The target was holo-[acyl-carrier-protein] synthase from Opitutae, possibly just one domain of it, with this sequence: MNIRLEEGGFVLGVGTDLVDVERIRASHQRHGERFLDRVFTAVEQAYCLDHRNPYPHLAARFAAKEALSKAFSTGIGAEFAFTSLSVEHGERSQPLARLDAKGQALLEAVGGTNVLLSLTHTSTLAQAFVLIVRRPG

The starting binder was a nanobody of 119 residues: EVQLLESGGGLVQPGGSLRLSCAASGRIRDGQFLAWFRQAPGKERELVSEIMTNGSLKYADSVKGRFTISRDNSKNTLYLQMNSLKPEDTAVYYCNASYFTSTDDDDYWGQGTLVTVSS

Co-folded model of the target and the binder:
């Protein structure tokens, strides 16, 4: 007996991205707050900069934005900007996707209901894995 | 590869207007950050205006309300409309296109166009 995806929801897109943490640190050092404001929401900046070493956390959020742009097959641009995804946290500290109007429009256009995130990092690398899903209901 | 060429600089009296253009060779892809910078003699290069990836526009406080950034994708051109010019706006103006991904951190700069505001 095969479990049908329709009964548990559909995966409509997948994306992943790897980011060298040092590239994020170097970009921030080179460009200052302009870099942070171009790529990260205020909520993301507040969370990441509250850490002793913010760069693995910033790199993971950067990877999440790239990964979601791949899952939508749009890349970063007019339809989906870096700040169209904001990584926030739930009650169990799990990463949650918050989308702006552009991101929400894309999600609805592809028939999706949710974006799922998984983030990980070392001191030198960060990775994000992203699913676009449609859940029953 | 992107090559940028600014034009439209010149001598203008205080209160006057100029429109700078930046023609790009090569494709300006969605997701690039497009900006104008300027550098006055003896000063550091500073951001004047930027088009953010979400489409919003950013202006330095010193030019807000007087300058307008825009682009025409069909002509592959970035513009800066400068009104109510002041002597302190005298500088070399540079067009900038940058692209930042997990693998690339490319900045492209034009050679600049001189704007002189004096009576």
């Amino acid at each position: 007996m095969n479990i049908r995806l329709e009964e548990g929801g559909f995966v409509l897109g997948v994306g992943t991205d790897l980011v060298d943490v040092e590239r994020i640190r170097a970009s921030h050092q080179r460009h200052g707050e302009r870099f942070l404001d171009r790529v990260f929401t205020a909520v993301e900046q507040a969370y990441c900069l509250d850490h002793r070493n913010p760069y693995p956390h910033l790199a993971a959020r950067f990877a999440a934005k790239e990964a979601l742009s791949k899952a939508f097959s749009t890349g970063i641009g007019a339809e989906f900007a870096f700040t169209s995804l904001s990584v926030e946290h739930g009650e169990r500290s799990q990463p949650l996707a918050r989308l702006d109007a552009k991101g929400q429009a894309l999600l609805e256009a592809v028939g999706g209901t949710n974006v799922l995130l998984s983030l990980t990092h070392t001191s030198t690398l960060a990775q994000a894995f992203v699913l676009i899903v449609r859940r029953p209901g | 590869e992107v090559q940028l060429l600014e034009s439209g600089g010149g001598l203008v009296q205080p209160g006057g207007s100029l429109r700078l253009s930046c023609a790009a060779s090569g494709r300006i892809r969605d997701g690039q950050f497009l900006a104008w910078f300027r550098q006055a003699p003896g000063k550091e290069r500073e951001l004047v205006s930027e088009i953010m990836t979400n489409g919003s526009l950013k202006y330095a406080d010193s030019v807000k309300g007087r300058f307008t950034i825009s682009r025409d994708n069909s002509k592959n051109t970035l513009y800066l409309q400068m009104n109510s010019l002041k002597p302190e706006d005298t500088a070399v103006y540079y067009c900038n296109a940058s692209y930042f991904t997990s693998t690339d951190d490319d900045d492209y700069w034009g050679q600049g166009t001189l704007v002189t505001v004096s009576s």

The site was largely helical and rich in positive charge. The target's helices presented Arg23, Arg30, Arg34, Arg38 and Lys102, along with His31 and the hydrophobic Phe35, Val39, Phe62 and Phe82. Asp17 lay on a strand, and Ile76, Gly77, Ala78 and Ala81 lay in a loop.

The nanobody met this surface with all three of its binding loops, CDR1, CDR2 and CDR3, and with some framework. Its Glu50 and Asp107 formed salt bridges to target arginines, while its Phe33 and Phe100 supplied aromatic packing. Residue numbers run sequentially along each chain and follow no antibody scheme.

All structures and binding changes here were computed, and none was confirmed by measurement. Every substitution was made in the binder, and each trial was compared with the template, meaning the best design up to that point.

## Trial 1: CDR1 and CDR3

Ala35Glu + Phe100Ile + Ser102Glu gave a poorer predicted binder, and the template was kept. The variant could not be placed with confidence, so only the old contacts offered clues. In CDR3, Phe100 had rested against the target's Arg23, Ile24, Ser27, Phe35 and Phe62, and Ser102 had hydrogen bonded to its Asp17 and Arg23. Ala35, in CDR1, had only grazed the target's Arg34. Isoleucine may have filled the aromatic site less well, but the three effects could not be separated.

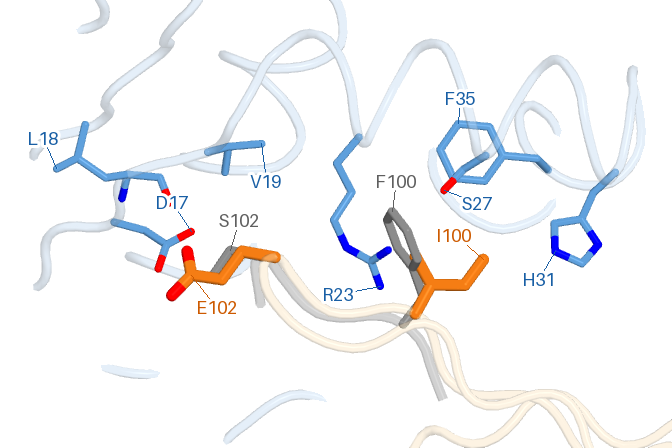
Phe100Ile and Ser102Glu near the target's Asp17, Arg23, Ser27 and Phe35, with old side chains in gray, new ones in orange and target residues in blue. In every panel, a dashed line is a polar contact in that particular model; the discussion ignores those that don't recur across predictions.

## Trial 2: position 98

With Ser98Val, predicted affinity was lower, and the substitution was dropped. This CDR3 serine had hydrogen bonded to the target's Arg38. Valine has no hydroxyl and branches close to the backbone, so it may have given up that bond without reaching anything useful in exchange. No reliable pose emerged to check this.

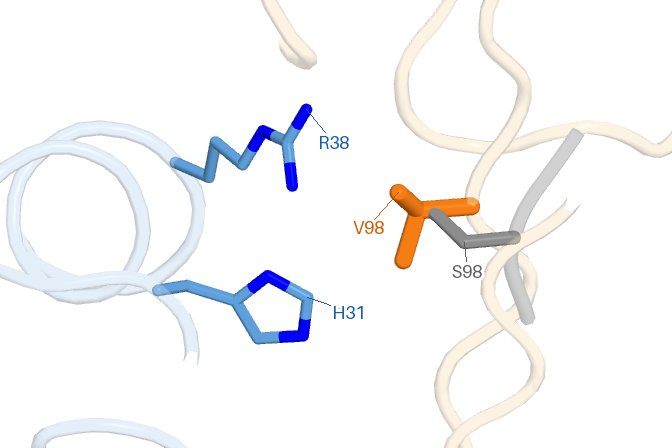
Ser98Val beside the target's His31 and Arg38.

## Trial 3: position 103

Thr103Glu was disfavored by the calculation and set aside. A glutamate near the target's Arg23 might sound attractive, but both the old and the new CDR3 residue merely brushed that arginine. Elsewhere, the binder's Asn96 gained a hydrogen bond to the target's Arg34. These contacts did not explain the decline.

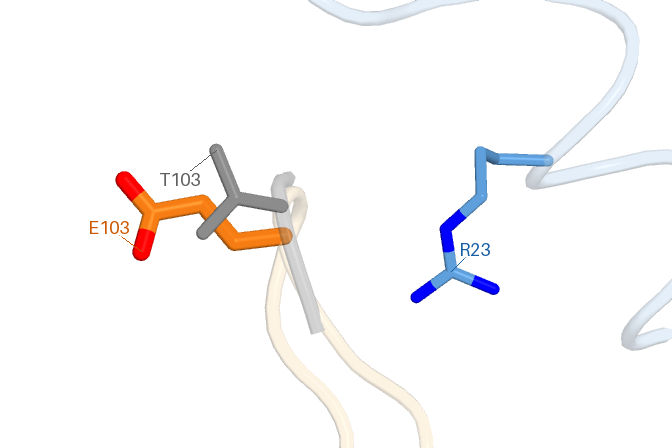
Thr103Glu with the target's Arg23.

## Trial 4: positions 31, 33 and 96

For Gly31Phe + Phe33Asp + Asn96Asp, the predicted effect was strongly negative, and the template stood. In CDR1, Gly31 had made a backbone-to-backbone hydrogen bond with the target's Ile76, and Phe33 had lain against its Arg38 and Phe82. Asn96, in CDR3, had been at the fringe of the target's Arg34. The variant had no dependable pose. Losing the aromatic ring or crowding the glycine position could each have hurt, and the added negative charge evidently did not compensate.

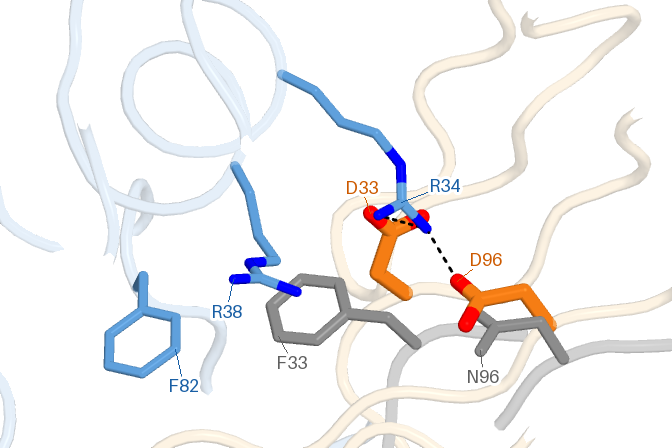
Phe33Asp and Asn96Asp among the target's Arg34, Arg38 and Phe82.

## Trial 5: positions 33, 103 and 107

Phe33Ile + Thr103Ala + Asp107Ile was much less likely to bind, by the model, and was discarded. Again the placement was uncertain. Thr103 had contributed little contact, but the other substitutions removed the ring lying on the target's Arg38 and Phe82 and the CDR3 carboxylate paired with its Arg30. Isoleucine offers neither a flat face nor a charge, so either loss was a plausible cause.

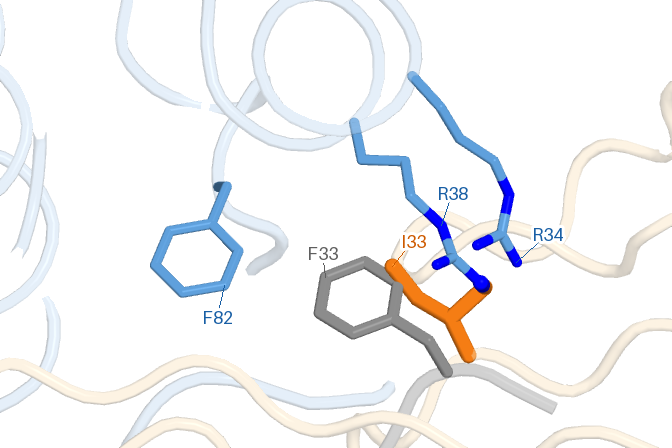
Phe33Ile near the target's Arg34, Arg38 and Phe82.

## Trial 6: position 54

Asn54Tyr lowered predicted affinity and was not retained. This CDR2 residue had made a backbone hydrogen bond to the target's Lys102. A backbone bond can survive a change of side chain in principle, so perhaps the bulky ring disturbed the loop's shape or approach. Without a trustworthy pose, that remained a guess.

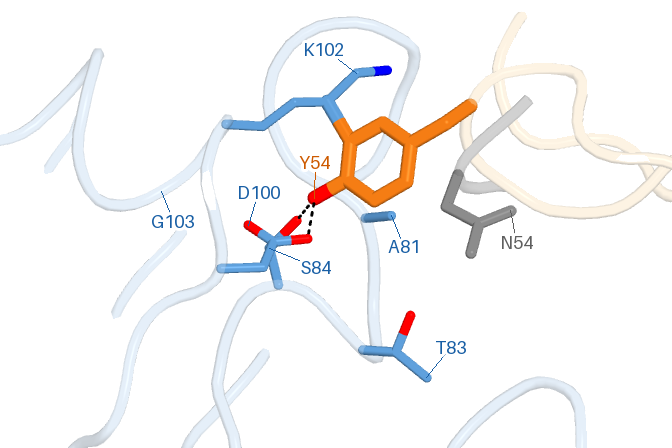
Asn54Tyr near the target's Ala81, Thr83 and Lys102.

## Trial 7: positions 58, 98 and 104

Lys58Ile + Ser98Leu + Asp104Gly produced a far better predicted binder, which became the template. Leu98 exchanged the serine's hydrogen bond to the target's Arg38 for packing against its His31 and Arg34. Leucine reaches farther than valine, which may explain how it found that surface. In CDR2, position 58 went from skimming the target's Asp37 to skimming Arg38, and shed a positive charge near an already positive site. Gly104 preserved the backbone hydrogen bond to the target's Arg23, which therefore needed no aspartate.

The surroundings adjusted too. The binder's Phe100 left the target's Ile24 and gained His31 and Phe82, and its Asn96 hydrogen bonded to the target's Arg34. The binder's Thr53 lost its packing on the target's Ala81 and Phe82. No single substitution could be credited, and all three were carried forward.

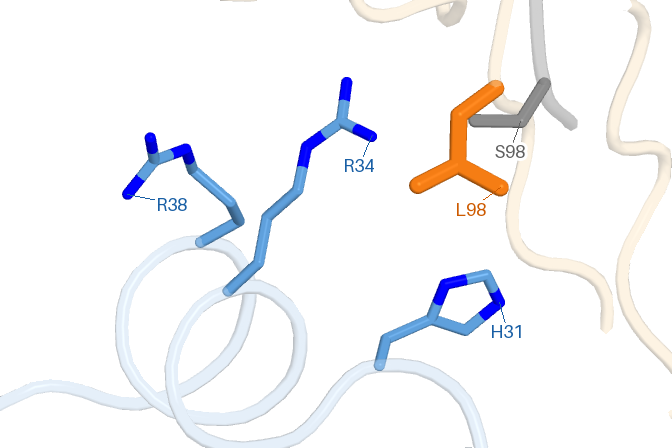
Ser98Leu with the target's His31, Arg34 and Arg38.

## Trial 8: positions 55, 58 and 98

The calculation strongly disfavored Gly55Glu + Ile58Tyr + Leu98His, so the template stayed. His98 packed on the target's Arg30 and His31 and hydrogen bonded to the latter, while Tyr58 settled against its Arg34. Position 55, in CDR2, had no lasting contact before or after.

The whole pose shifted, however. The binder's framework Phe37 and its Asn96 both lost the target's Arg34, and Phe100 traded the target's His31 for Ser27. The new local contacts may have come at the expense of the overall fit.

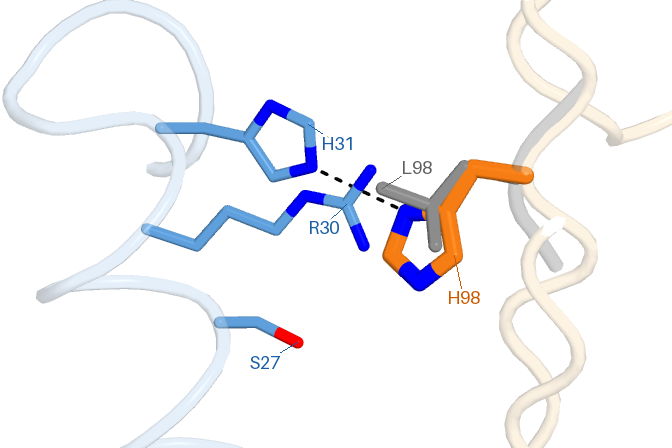
Leu98His near the target's Ser27, Arg30 and His31, with the old binder laid onto the new pose.

## Trial 9: positions 50, 54 and 101

Predicted affinity fell steeply with Glu50Trp + Asn54Lys + Thr101Glu, which was rejected. No convincing pose was found. In CDR2, Glu50 had formed salt bridges with the target's Arg34 and Arg38, which tryptophan cannot do. Asn54 had bonded to and packed on the target's Lys102, where another lysine might be repelled. Thr101, in CDR3, had held the target's Arg23 through the backbone. The blame could not be divided among them.

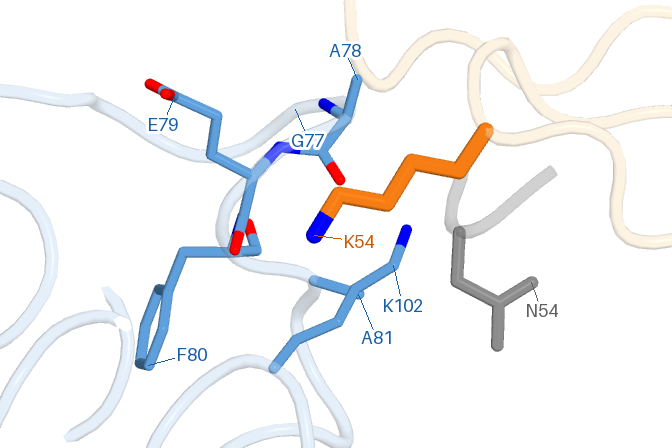
Asn54Lys near the target's Ala78, Ala81 and Lys102, with the variant laid onto the earlier design's pose.

## Trial 10: position 53

Thr53Asp had a large positive predicted effect and was adopted into the template. The threonine, in CDR2, had been only loosely near the target's Gly77, Ala78, Ala81 and Lys102. Aspartate packed on Ala81 and hydrogen bonded to the backbone of the target's Phe82, and the binder's Ile58 now rested on the target's Arg38.

This time the gain belonged to one substitution. A short carboxylate is a good acceptor for a backbone amide, and it probably anchored CDR2 more firmly.

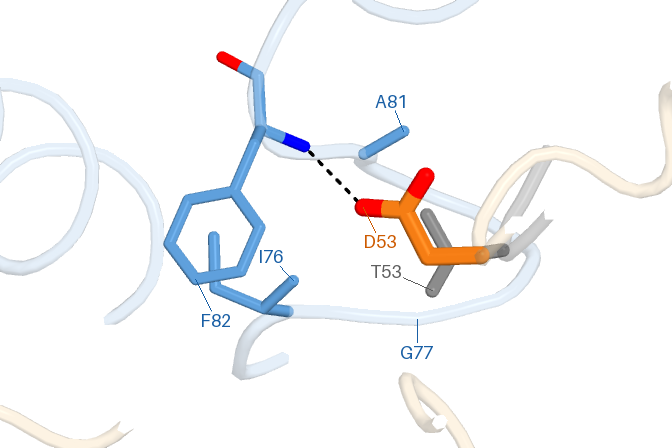
Thr53Asp beside the target's Ile76, Gly77, Ala81 and Phe82.

## Trial 11: positions 30, 31 and 52

Asp30Arg + Gly31Thr + Met52Leu left predicted affinity about unchanged, and the template was kept. The two CDR1 positions lost their faint contacts with the target loop around Ile76 and Gly77. Leu52, in CDR2, packed on the target's Arg38 as methionine had, suggesting that either hydrophobic side chain could serve. The binder's Gln32 picked up the target's Phe82, while its Ile58 slipped off Arg38.

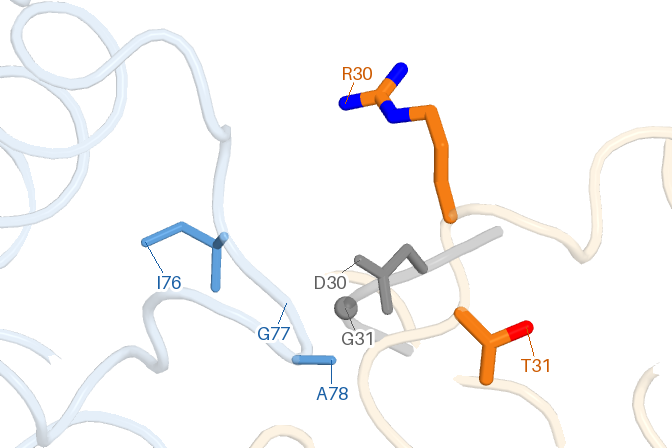
Asp30Arg and Gly31Thr near the target's Ile76, Gly77 and Ala78.

## Trial 12: position 102

By the model, Ser102Asp was about as likely to bind as the template, and it was not taken up. The serine's hydrogen bond to the target's Asp17 gave way to packing that brought two negative charges close together. The binder's Asp30 also gained contact with the target's Ala78. The nearby target Arg23 may have softened the repulsion, though the contacts did not settle this.

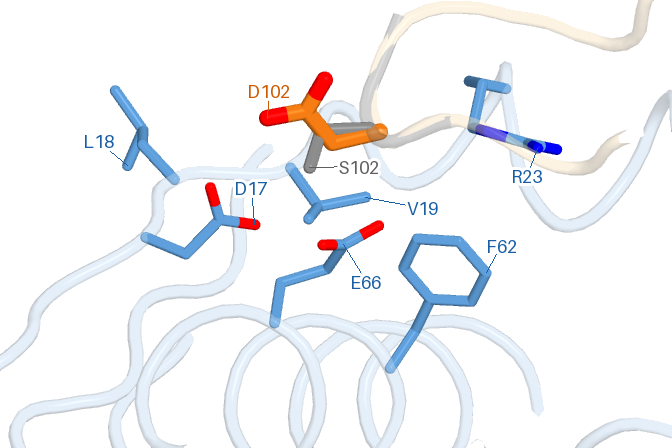
Ser102Asp with the target's Asp17, Arg23, Phe62 and Glu66.

## Trial 13: positions 31, 32 and 103

Gly31Thr + Gln32Trp + Thr103Glu made a poorer predicted binder and went no further. Thr31 packed on the target's Ile76, which the glycine had by then only brushed. Position 32, also in CDR1, had no persistent contact as glutamine or tryptophan, and position 103 stayed at the edge of the target's Arg23. Nothing in these contacts accounted for the loss.

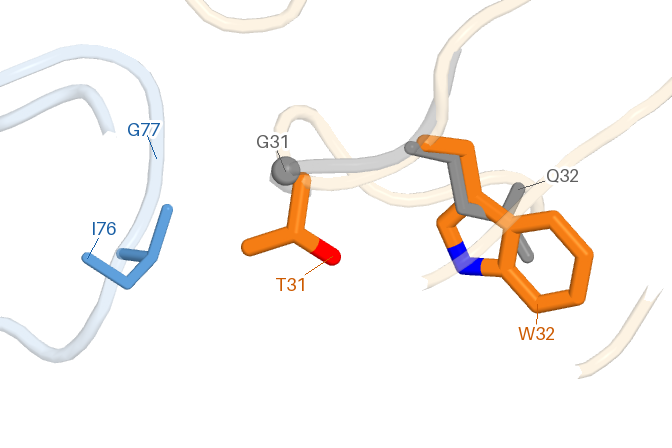
Gly31Thr and Gln32Trp near the target's Ile76 and Gly77.

## Trial 14: positions 30, 31 and 103

The predicted effect of Asp30Arg + Gly31Thr + Thr103Glu was neutral, leaving the template in place. The binder's Arg30 and Thr31 found no steady partners, Glu103 remained peripheral, and Gln32 gained packing on the target's Ile76 and Phe82. Because this variant shared two substitutions with the previous one, it cast suspicion on Gln32Trp, although Asp30Arg also differed between them.

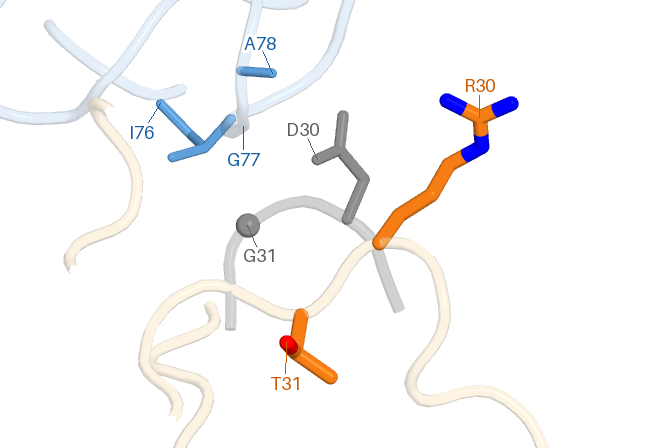
Asp30Arg and Gly31Thr alongside the target's Ile76, Gly77 and Ala78.

## Trial 15: position 103

Thr103Glu, alone on the current template, was neither favored nor disfavored by the calculation and was left out. Like threonine, the glutamate hardly reached the target's Arg23, although the binder's Asp105 gained a salt bridge to the target's Arg30. The same substitution had been disfavored in the starting design, so its effect appeared to depend on the background. In neither case did it help.

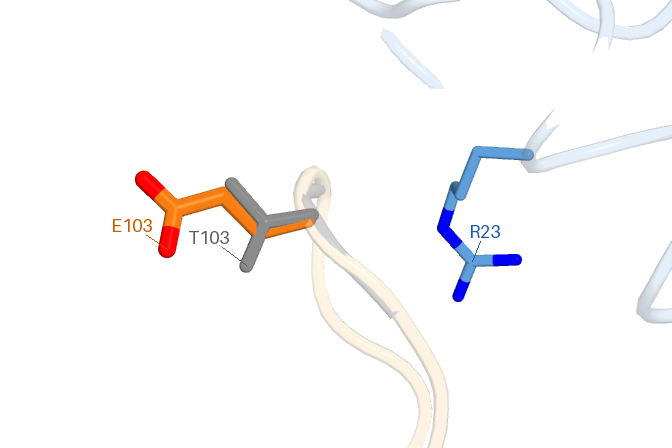
Thr103Glu next to the target's Arg23.

## Trial 16: position 50

With Glu50Ser, predicted affinity was far lower, and glutamate was retained. It had formed salt bridges with the target's Arg34 and Arg38 and packed against Arg38. Serine is short and uncharged, and the variant had no credible pose. Together with the tryptophan variant of trial 9, this isolated substitution suggested that the arginine pair needed a negative partner here.

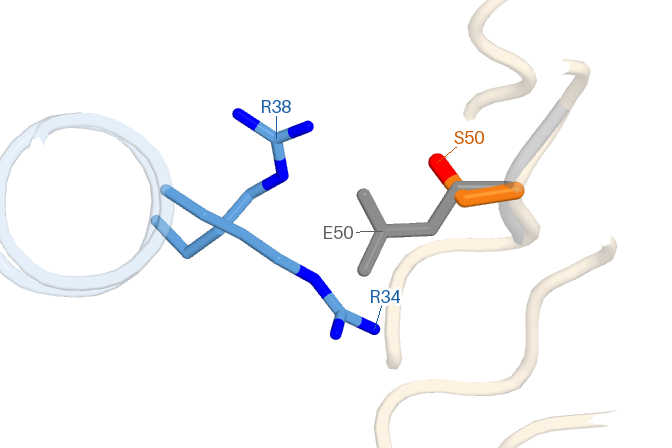
Glu50Ser near the target's Arg34 and Arg38, with the variant laid onto the earlier design's pose.

## What the predictions favored

The best design overall came from trial 10 and carried Thr53Asp + Lys58Ile + Ser98Leu + Asp104Gly. It was a far better predicted binder than the start, with a confidently modelled interface and this sequence: EVQLLESGGGLVQPGGSLRLSCAASGRIRDGQFLAWFRQAPGKERELVSEIMDNGSLIYADSVKGRFTISRDNSKNTLYLQMNSLKPEDTAVYYCNALYFTSTGDDDYWGQGTLVTVSS

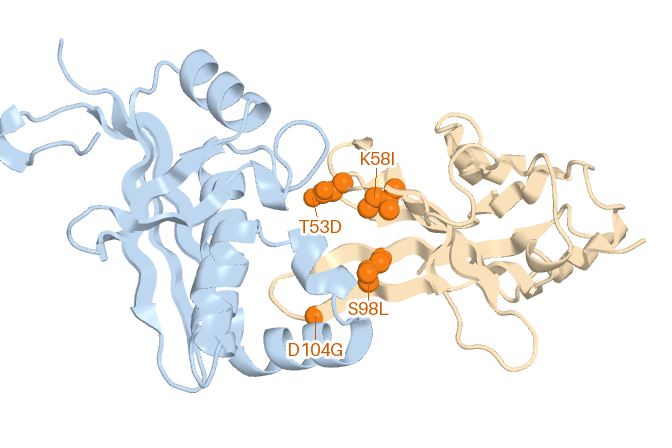
The whole final complex, with the target in pale blue, the binder in pale orange and the side chains that differ from the start as orange spheres.

The predictions favored carboxylates with well-placed partners. The clearest evidence was for the binder's Glu50, facing the target's Arg34 and Arg38, and its Asp53, at the backbone of the target's Phe82. In CDR3, Asp105 and Asp107 paired with the target's Arg23 and Arg30, respectively.

Around those charges, the favored design used hydrophobic packing, including against the arginines themselves. Its Phe33, Met52 and Ile58 covered the target's Arg38, and its Phe37 and Leu98 covered Arg34. Its Phe100 sat among the target's His31, Phe35, Val39, Phe62 and Phe82. Small polar residues completed the interface, with Asn54, Asn96 and Ser102 bonding to the target's Lys102, Arg34 and Asp17, respectively, while the backbone at 101 and 104 held its Arg23.

The calculations argued against removing the binder's charge at 50, or placing valine at 98 or tyrosine at 54. Replacing Phe33 or Phe100 also looked risky, though that was tested only in combinations. Negative charge at the peripheral position 103 brought no predicted gain: even on this positive surface, the model favored a carboxylate where it could reach a partner.